Let's begin with the starting design, a nanobody modelled against a DNA base-flipping protein.

The target: MDQFLVQIFAVIHQIPKGKVSTYGEIAKMAGYPGYARHVGKALGNLPEGSKLPWFRVINSQGKISLKGRDLDRQKQKLEAEGIEVSEIGKIALRKYKWQP

The starting nanobody: EVQLVESGGGLVQPGGSLRLSCAASGFTISLSDIIGWVRRAPGKGEELVARIFLVIGETSYADSVKGRFTISADISKNTAYLQMNSLRVEDTAVYYCAKISYSLDRPRGPFEYWGQGTLVTVSS

The predicted pose of the binder on its target:
Amino acid sequence: MDQFLVQIFAVIHQIPKGKVSTYGEIAKMAGYPGYARHVGKALGNLPEGSKLPWFRVINSQGKISLKGRDLDRQKQKLEAEGIEVSEIGKIALRKYKWQP
Amino acid sequence: EVQLVESGGGLVQPGGSLRLSCAASGFTISLSDIIGWVRRAPGKGEELVARIFLVIGETSYADSVKGRFTISADISKNTAYLQMNSLRVEDTAVYYCAKISYSLDRPRGPFEYWGQGTLVTVSS
């Protein structure tokens, strides 16, 4: 638990402003390939008001997986960093995917 | 047995400082822990004054104490702290240390473990 959380949060913290990554890529970079779902759970359970850049993480199809108000909230945060987000929450991975 | 034991309370004049300690015994403070300080003043409800999420080192504070109080933890000493500066009469309360473990599978919930509290009295 602790090692998994330390590793994935360290990787997420490194995503630059204006870039995104995917749940699977975060898991892979943290040394836990195949743990994309666990990354999603960890981000979903962050304390209220966390400053970790959770919003820079999207699914492998280049889409915000959250719905409703949570989709709107993530979309707003990404747009504030200059990232183009479609009405349905799609982001061009070719343009914005973090390539460390 | 799992215990949180607060210390460092006492009588202090307005403008003074105190450092509260919260020593854990029967378990080791973990990076997955969220630790908070909650105070209860006579005739008032409970107020979460400070909280720390250890894995990312992220802190938060009630507006009433921002800029005056600092929460921290020293895992090697199994202890969390609340540094209280520029104390005011309205900071008079019993201060409780509390914790909850962060979990991938558990929704966020109220603090699960509480100390006995330490009294802070700020009076002229």

Numbering runs sequentially along each chain, without an antibody scheme. The nanobody used all three binding loops. CDR1 hydrogen-bonded to target D2. CDR2 covered target L5, V6 and F9, a hydrophobic patch on a helix, and reached the loop from P47 to K51. CDR3 lay against the target helix carrying H38, K41, A42 and N45.

Every structure here, and every verdict on whether binding rose, fell or held, came from computation rather than measurement. Each mutant was built on and compared with the best design so far, the baseline.

## Mutant 1: V55->Q

Binder V55, in CDR2, nestled against target L5, V6 and F9. Glutamine was expected to hurt badly. No reliable binding pose emerged, probably because a longer, polar side chain suited this greasy patch poorly.

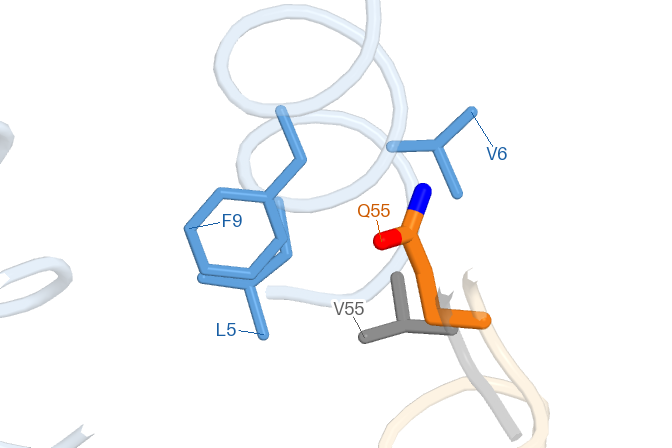
V55->Q overlaid on the baseline pose, with the old side chain gray, the new one orange, and target L5, V6 and F9 blue. In every panel, a dashed line is a polar contact in that particular model; the description keeps to bonds found in a majority of the models.

## Mutant 2: I56->Y/S103->V

Next door, binder I56 touched target F9, while S103 in CDR3 hydrogen-bonded through its backbone to target N45. This pair was expected to hurt greatly, and its placement was uncertain. Tyrosine may have been too bulky, or branched valine may have strained the loop.

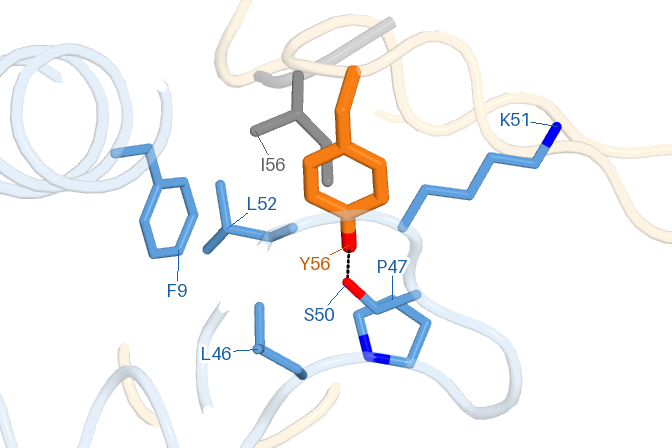
I56->Y near target F9, L46, P47 and L52.

## Mutant 3: L31->F/I56->Y

Binder L31, in CDR1, only grazed target V6, and I56 rested on target F9. Two aromatic replacements were expected to hurt severely, leaving no dependable pose. The tyrosine shared with the previous mutant looked suspect, although it was never tested alone.

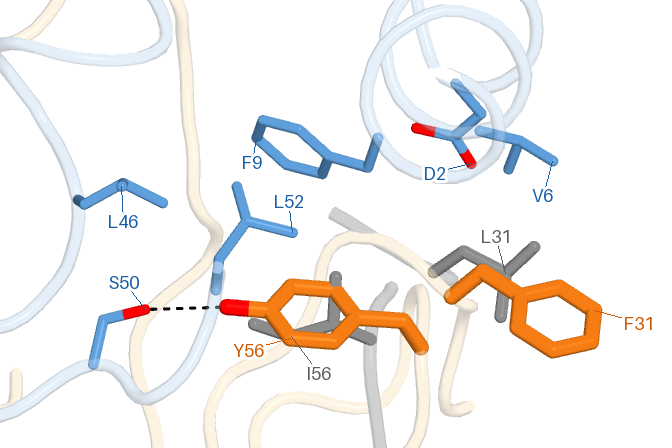
L31->F/I56->Y near target D2, V6 and F9.

## Mutant 4: E58->Y/Y102->Q

In CDR2, E58 hydrogen-bonded to target S50 and the K51 backbone. In CDR3, Y102 lay against target L5, A42 and N45 and hydrogen-bonded to the A42 backbone. Changing both was expected to hurt a great deal. The nanobody could not be placed reliably, perhaps for want of the carboxylate, the ring at 102, or both.

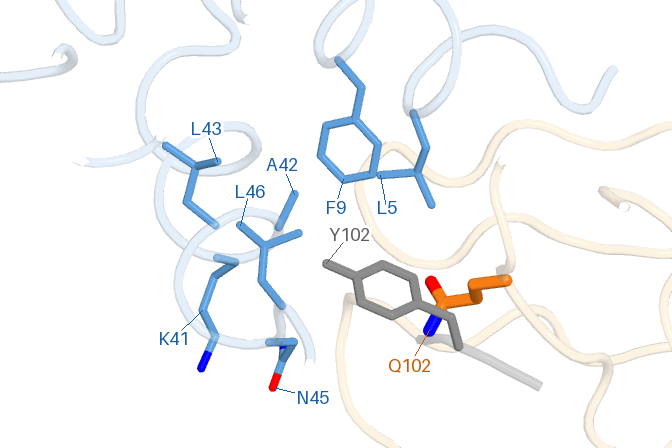
Y102->Q among target L5, A42 and N45.

## Mutant 5: Y102->I

Here binder Y102 changed alone, at its seat among target L5, A42 and N45. Isoleucine was expected to hurt sharply, and gave no convincing pose. Being hydrophobic was apparently not enough: a short, branched side chain lacks a ring's reach and flat face.

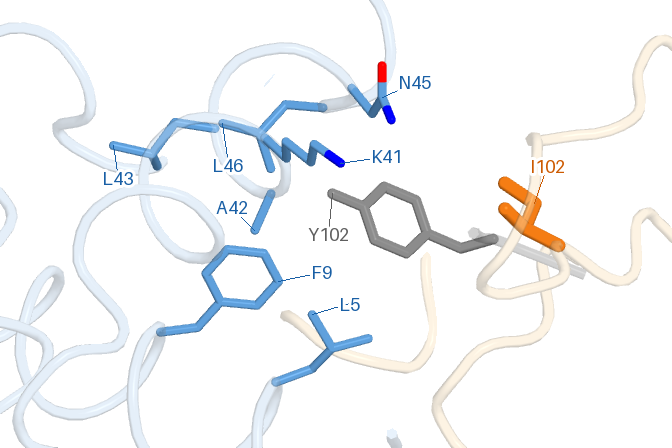
Y102->I overlaid on the baseline pose beside target L5, A42 and N45.

## Mutant 6: R51->L/R108->S

Now consider two binder arginines. R51 in CDR2 hydrogen-bonded to the backbone of target E48, and R108 in CDR3 leaned on target L46. Replacing them was expected to hurt heavily. No clear pose remained, possibly because both holds on that target loop had been disturbed.

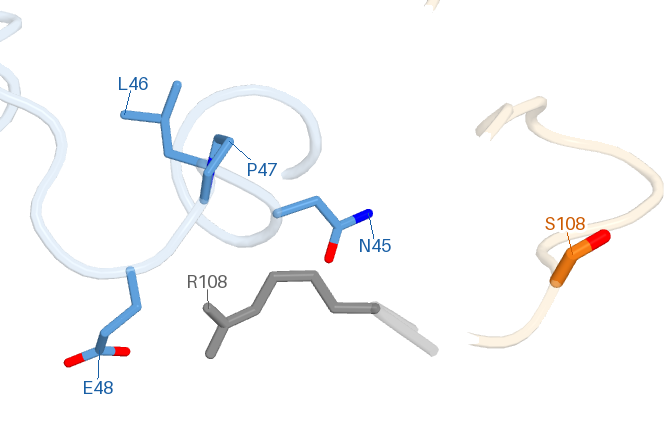
R108->S overlaid on the baseline pose beside target N45 through E48.

## Mutant 7: Y102->L/L104->Y

Binder Y102 met target L5, A42 and N45, while binder L104 sat among target M1, F4, H38, K41 and A42, its backbone bonded to N45. Swapping the two was expected to hurt badly. The pose was unresolved, suggesting that where the ring sat mattered, since the loop's composition was unchanged.

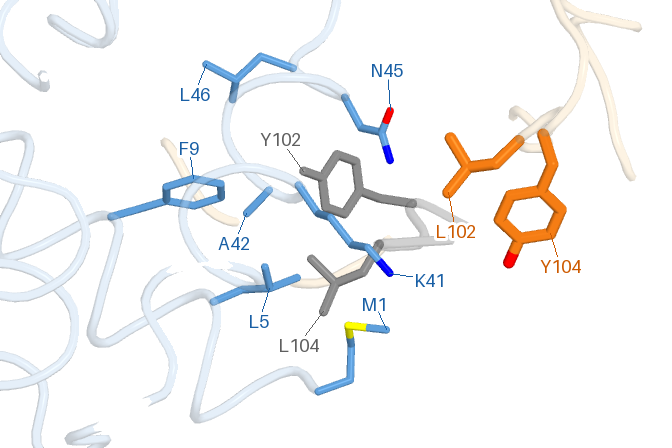
Y102->L/L104->Y overlaid on the baseline pose beside target M1, L5, K41 and A42.

## Mutant 8: Y102->F

This substitution removed just the hydroxyl from binder Y102, the residue hydrogen-bonded to the backbone of target A42. It was expected to help, and became the baseline. F102 lost that bond but kept its contacts with target L5, A42 and N45. The site seemed to want the ring, and the bond may not have repaid the cost of burying a polar group.

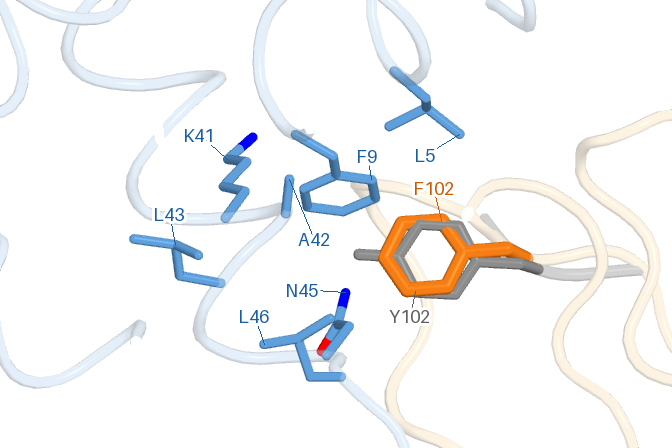
Y102->F among target L5, A42 and N45.

## Mutant 9: F102->Y/R106->P

Binder F102 touched target L5, A42 and N45, and R106, also in CDR3, made a backbone hydrogen bond to that N45. Together these substitutions were expected to hurt greatly, with no trustworthy pose. Tyrosine undid the previous gain, and proline, which restricts the backbone and lacks an amide hydrogen, probably added damage.

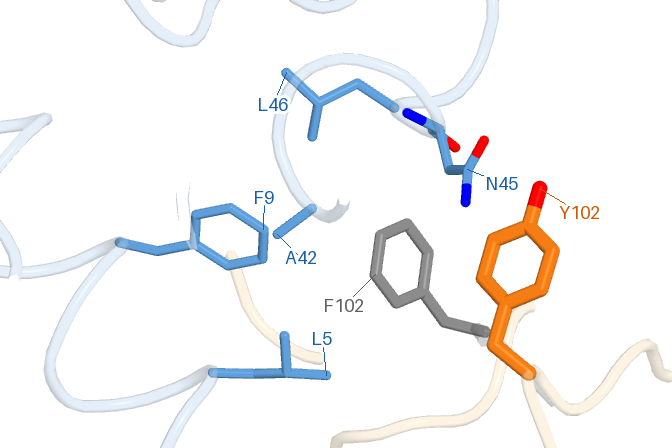
F102->Y overlaid on the baseline pose beside target L5, A42 and N45.

## Mutant 10: S32->E

Over in CDR1, S32 hydrogen-bonded to target D2. Glutamate was expected to hurt severely. The complex had no well-defined arrangement, plausibly because two negative charges now faced each other.

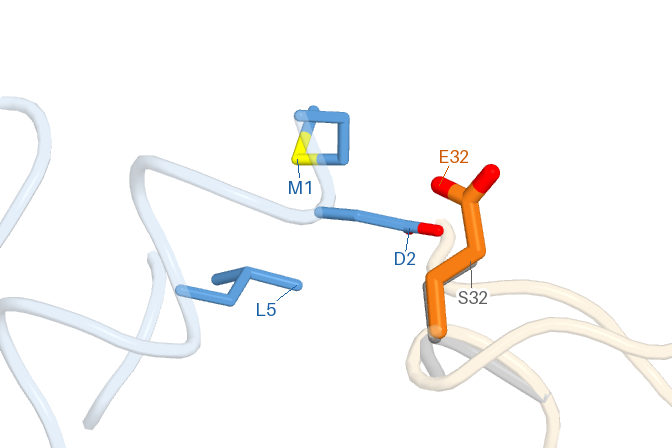
S32->E overlaid on the baseline pose beside target M1, D2 and L5.

## Mutant 11: L104->F/R108->Y

Binder L104 contacted target M1, F4, H38, K41 and A42. In this baseline, binder R108 lay along target N45, L46 and P47, hydrogen-bonding to the L46 backbone. The pair was expected to help, and both were carried forward.

Y108 rested on target L46 and P47 and formed a backbone-to-backbone hydrogen bond with N45. F104 kept leucine's partners except target A42. Elsewhere, binder L31, F53 and F102 gained contacts with target D2, L46 and M1 respectively, while binder D105 lost its salt bridge to target K41. Better packing may have outweighed the losses.

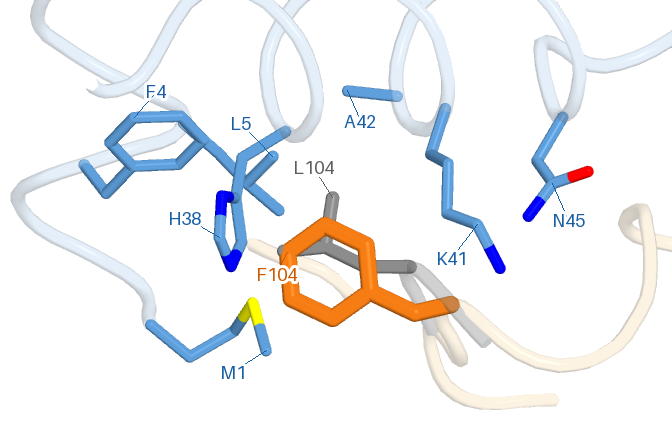
L104->F among target M1, F4, H38 and K41.

## Mutant 12: Y108->R

Binder Y108, touching target N45, L46 and P47, went back to arginine while F104 stayed. The reversal was expected to hurt a great deal. Arginine held only target P47, and binder F53 lost target L46. This suggested that tyrosine's fit against the target loop had driven the preceding gain.

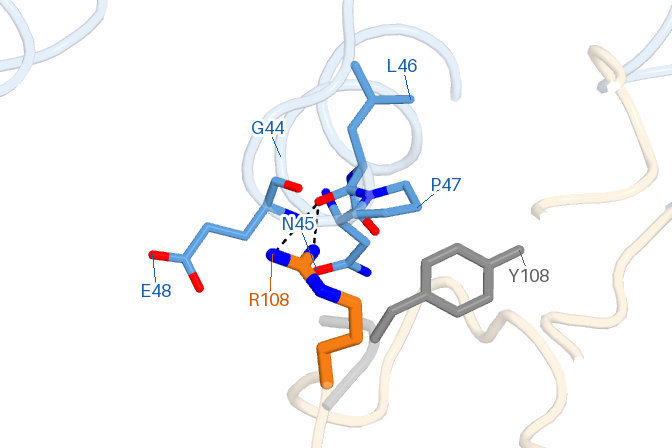
Y108->R beside target N45, L46 and P47.

## Mutant 13: R51->V

Binder R51 reached the backbone of target E48 with a hydrogen bond. Valine there was expected to hurt sharply, and no credible pose was found. Its short side chain cannot donate such a bond, so an anchor was probably lost.

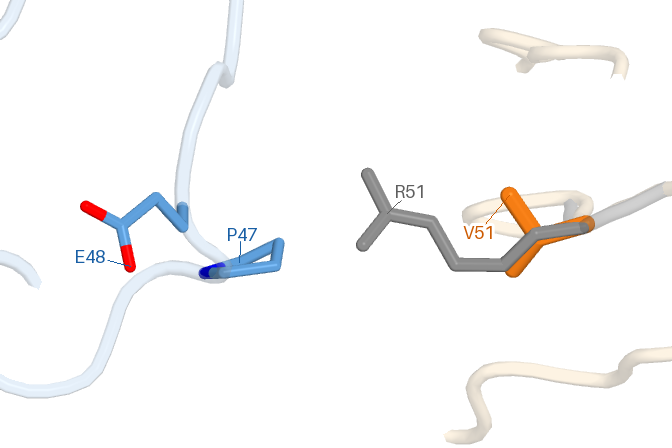
R51->V overlaid on the baseline pose beside target P47 and E48.

## Mutant 14: I56->L/F104->L

Binder I56 now touched target F9 and L52, and binder F104 met target M1, F4, H38 and K41. Leucine at both positions was expected to help, giving a new baseline.

L56 kept only target F9, and L104 traded target F4 for A42. Binder D105 regained its salt bridge to target K41, although binder S30, I34 and F53 lost touch with target D2, P47 and L46 respectively. CDR3 may have seated better, but neither substitution could be credited alone.

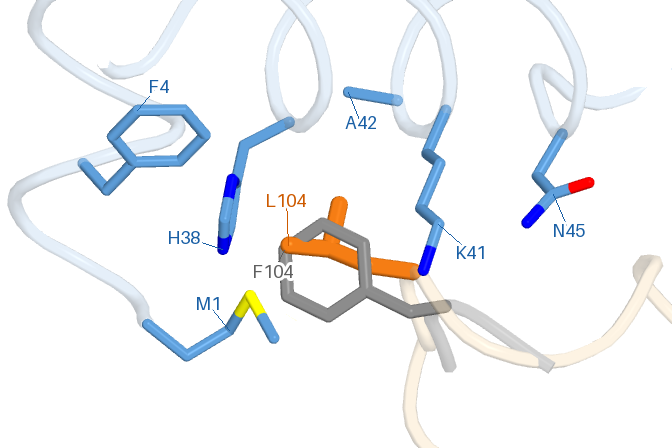
F104->L among target M1, H38, K41 and A42.

## Mutant 15: L31->F/S32->R

Binder L31 and S32 both hydrogen-bonded to target D2 through their backbones, and S32 through its side chain too. These substitutions were expected to hurt. R32 formed a salt bridge with target D2, while F31 merely brushed target D2 and V6. The charge pair apparently did not make up for the lost hydrogen bonds.

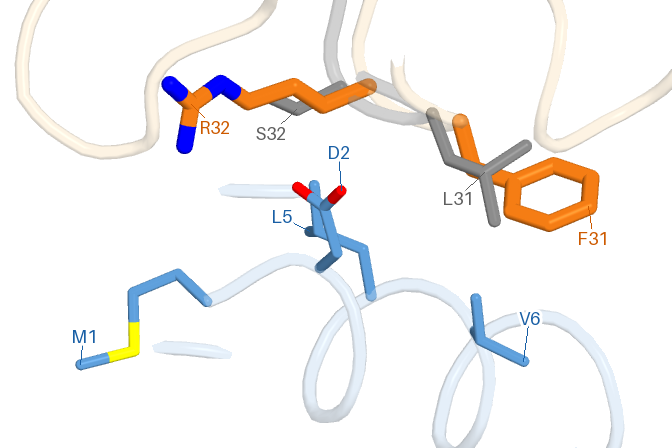
L31->F/S32->R beside target M1, D2, L5 and V6.

## Mutant 16: L31->R/F53->M

Binder L31 held target D2, and F53 in CDR2 spanned target F9 and P47. Replacing the two was expected to hurt. R31 shifted to target V6, and M53 touched target F9 and L46. The links from binder R51 to target E48 and binder D105 to target K41 also vanished, hinting at a wider shift in fit.

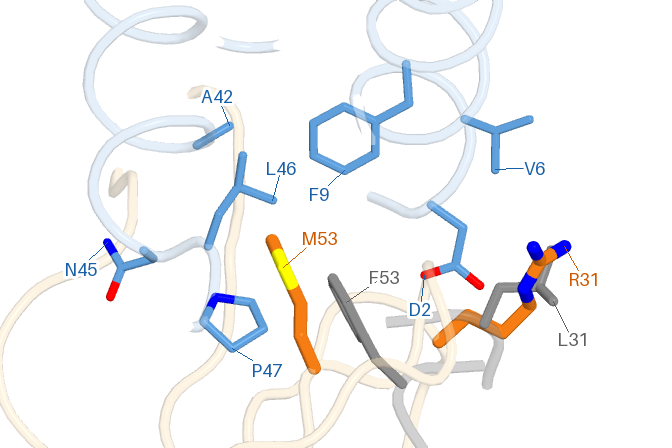
L31->R/F53->M near target D2, V6, F9, L46 and P47.

## Mutant 17: V55->E/E58->R

Binder V55 sat on target L5, V6 and F9, while binder E58 hydrogen-bonded to target S50 and the K51 backbone. This combination was expected to hurt badly, and yielded no reliable pose. Burying a charge at 55, reversing one at 58, or both could explain it.

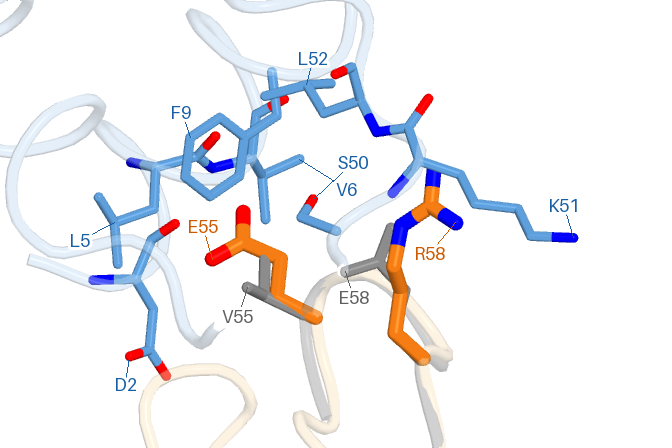
V55->E/E58->R overlaid on the baseline pose beside target L5, V6, F9, S50 and K51.

## What the predictions favored

The best design was mutant 14, carrying I56->L/Y102->F/R108->Y relative to the start, and it was predicted to bind far better.

Its sequence: EVQLVESGGGLVQPGGSLRLSCAASGFTISLSDIIGWVRRAPGKGEELVARIFLVLGETSYADSVKGRFTISADISKNTAYLQMNSLRVEDTAVYYCAKISFSLDRPYGPFEYWGQGTLVTVSS

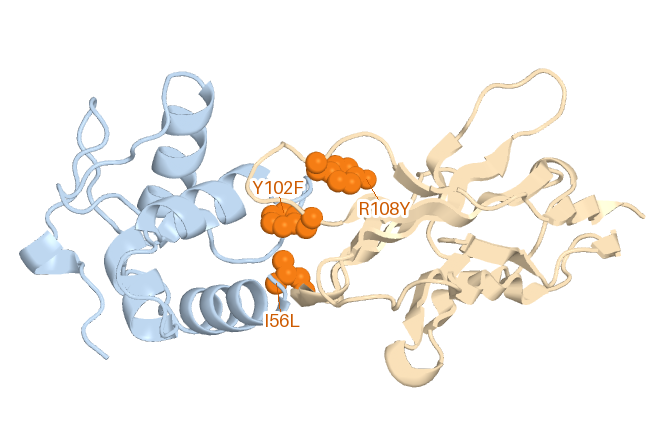
The final complex, with the target pale blue, the binder pale orange, and the side chains changed by I56->L/Y102->F/R108->Y as orange spheres.

So what did this target want? The predictions favored a hydrophobic center, with binder F53, V55 and L56 around target F9, and a ring without a hydroxyl at binder 102 against target L5 and A42. Leucine at binder 104 fitted beside target H38 and K41, though phenylalanine was also accommodated. At binder 108, tyrosine was preferred to arginine.

Around that center, they favored polar anchors: binder L31's backbone and S32 to target D2, binder R51 and E58 to the target's E48 to K51 loop, binder D105 to target K41, and the CDR3 backbone to target N45.

On the binder, they argued against a polar side chain at 55, an acid at 32, and losing the arginine at 51 or the ring at 102. Tyrosine at 56, proline at 106 and larger residues at 31 also looked worth avoiding, though that evidence came only from paired substitutions.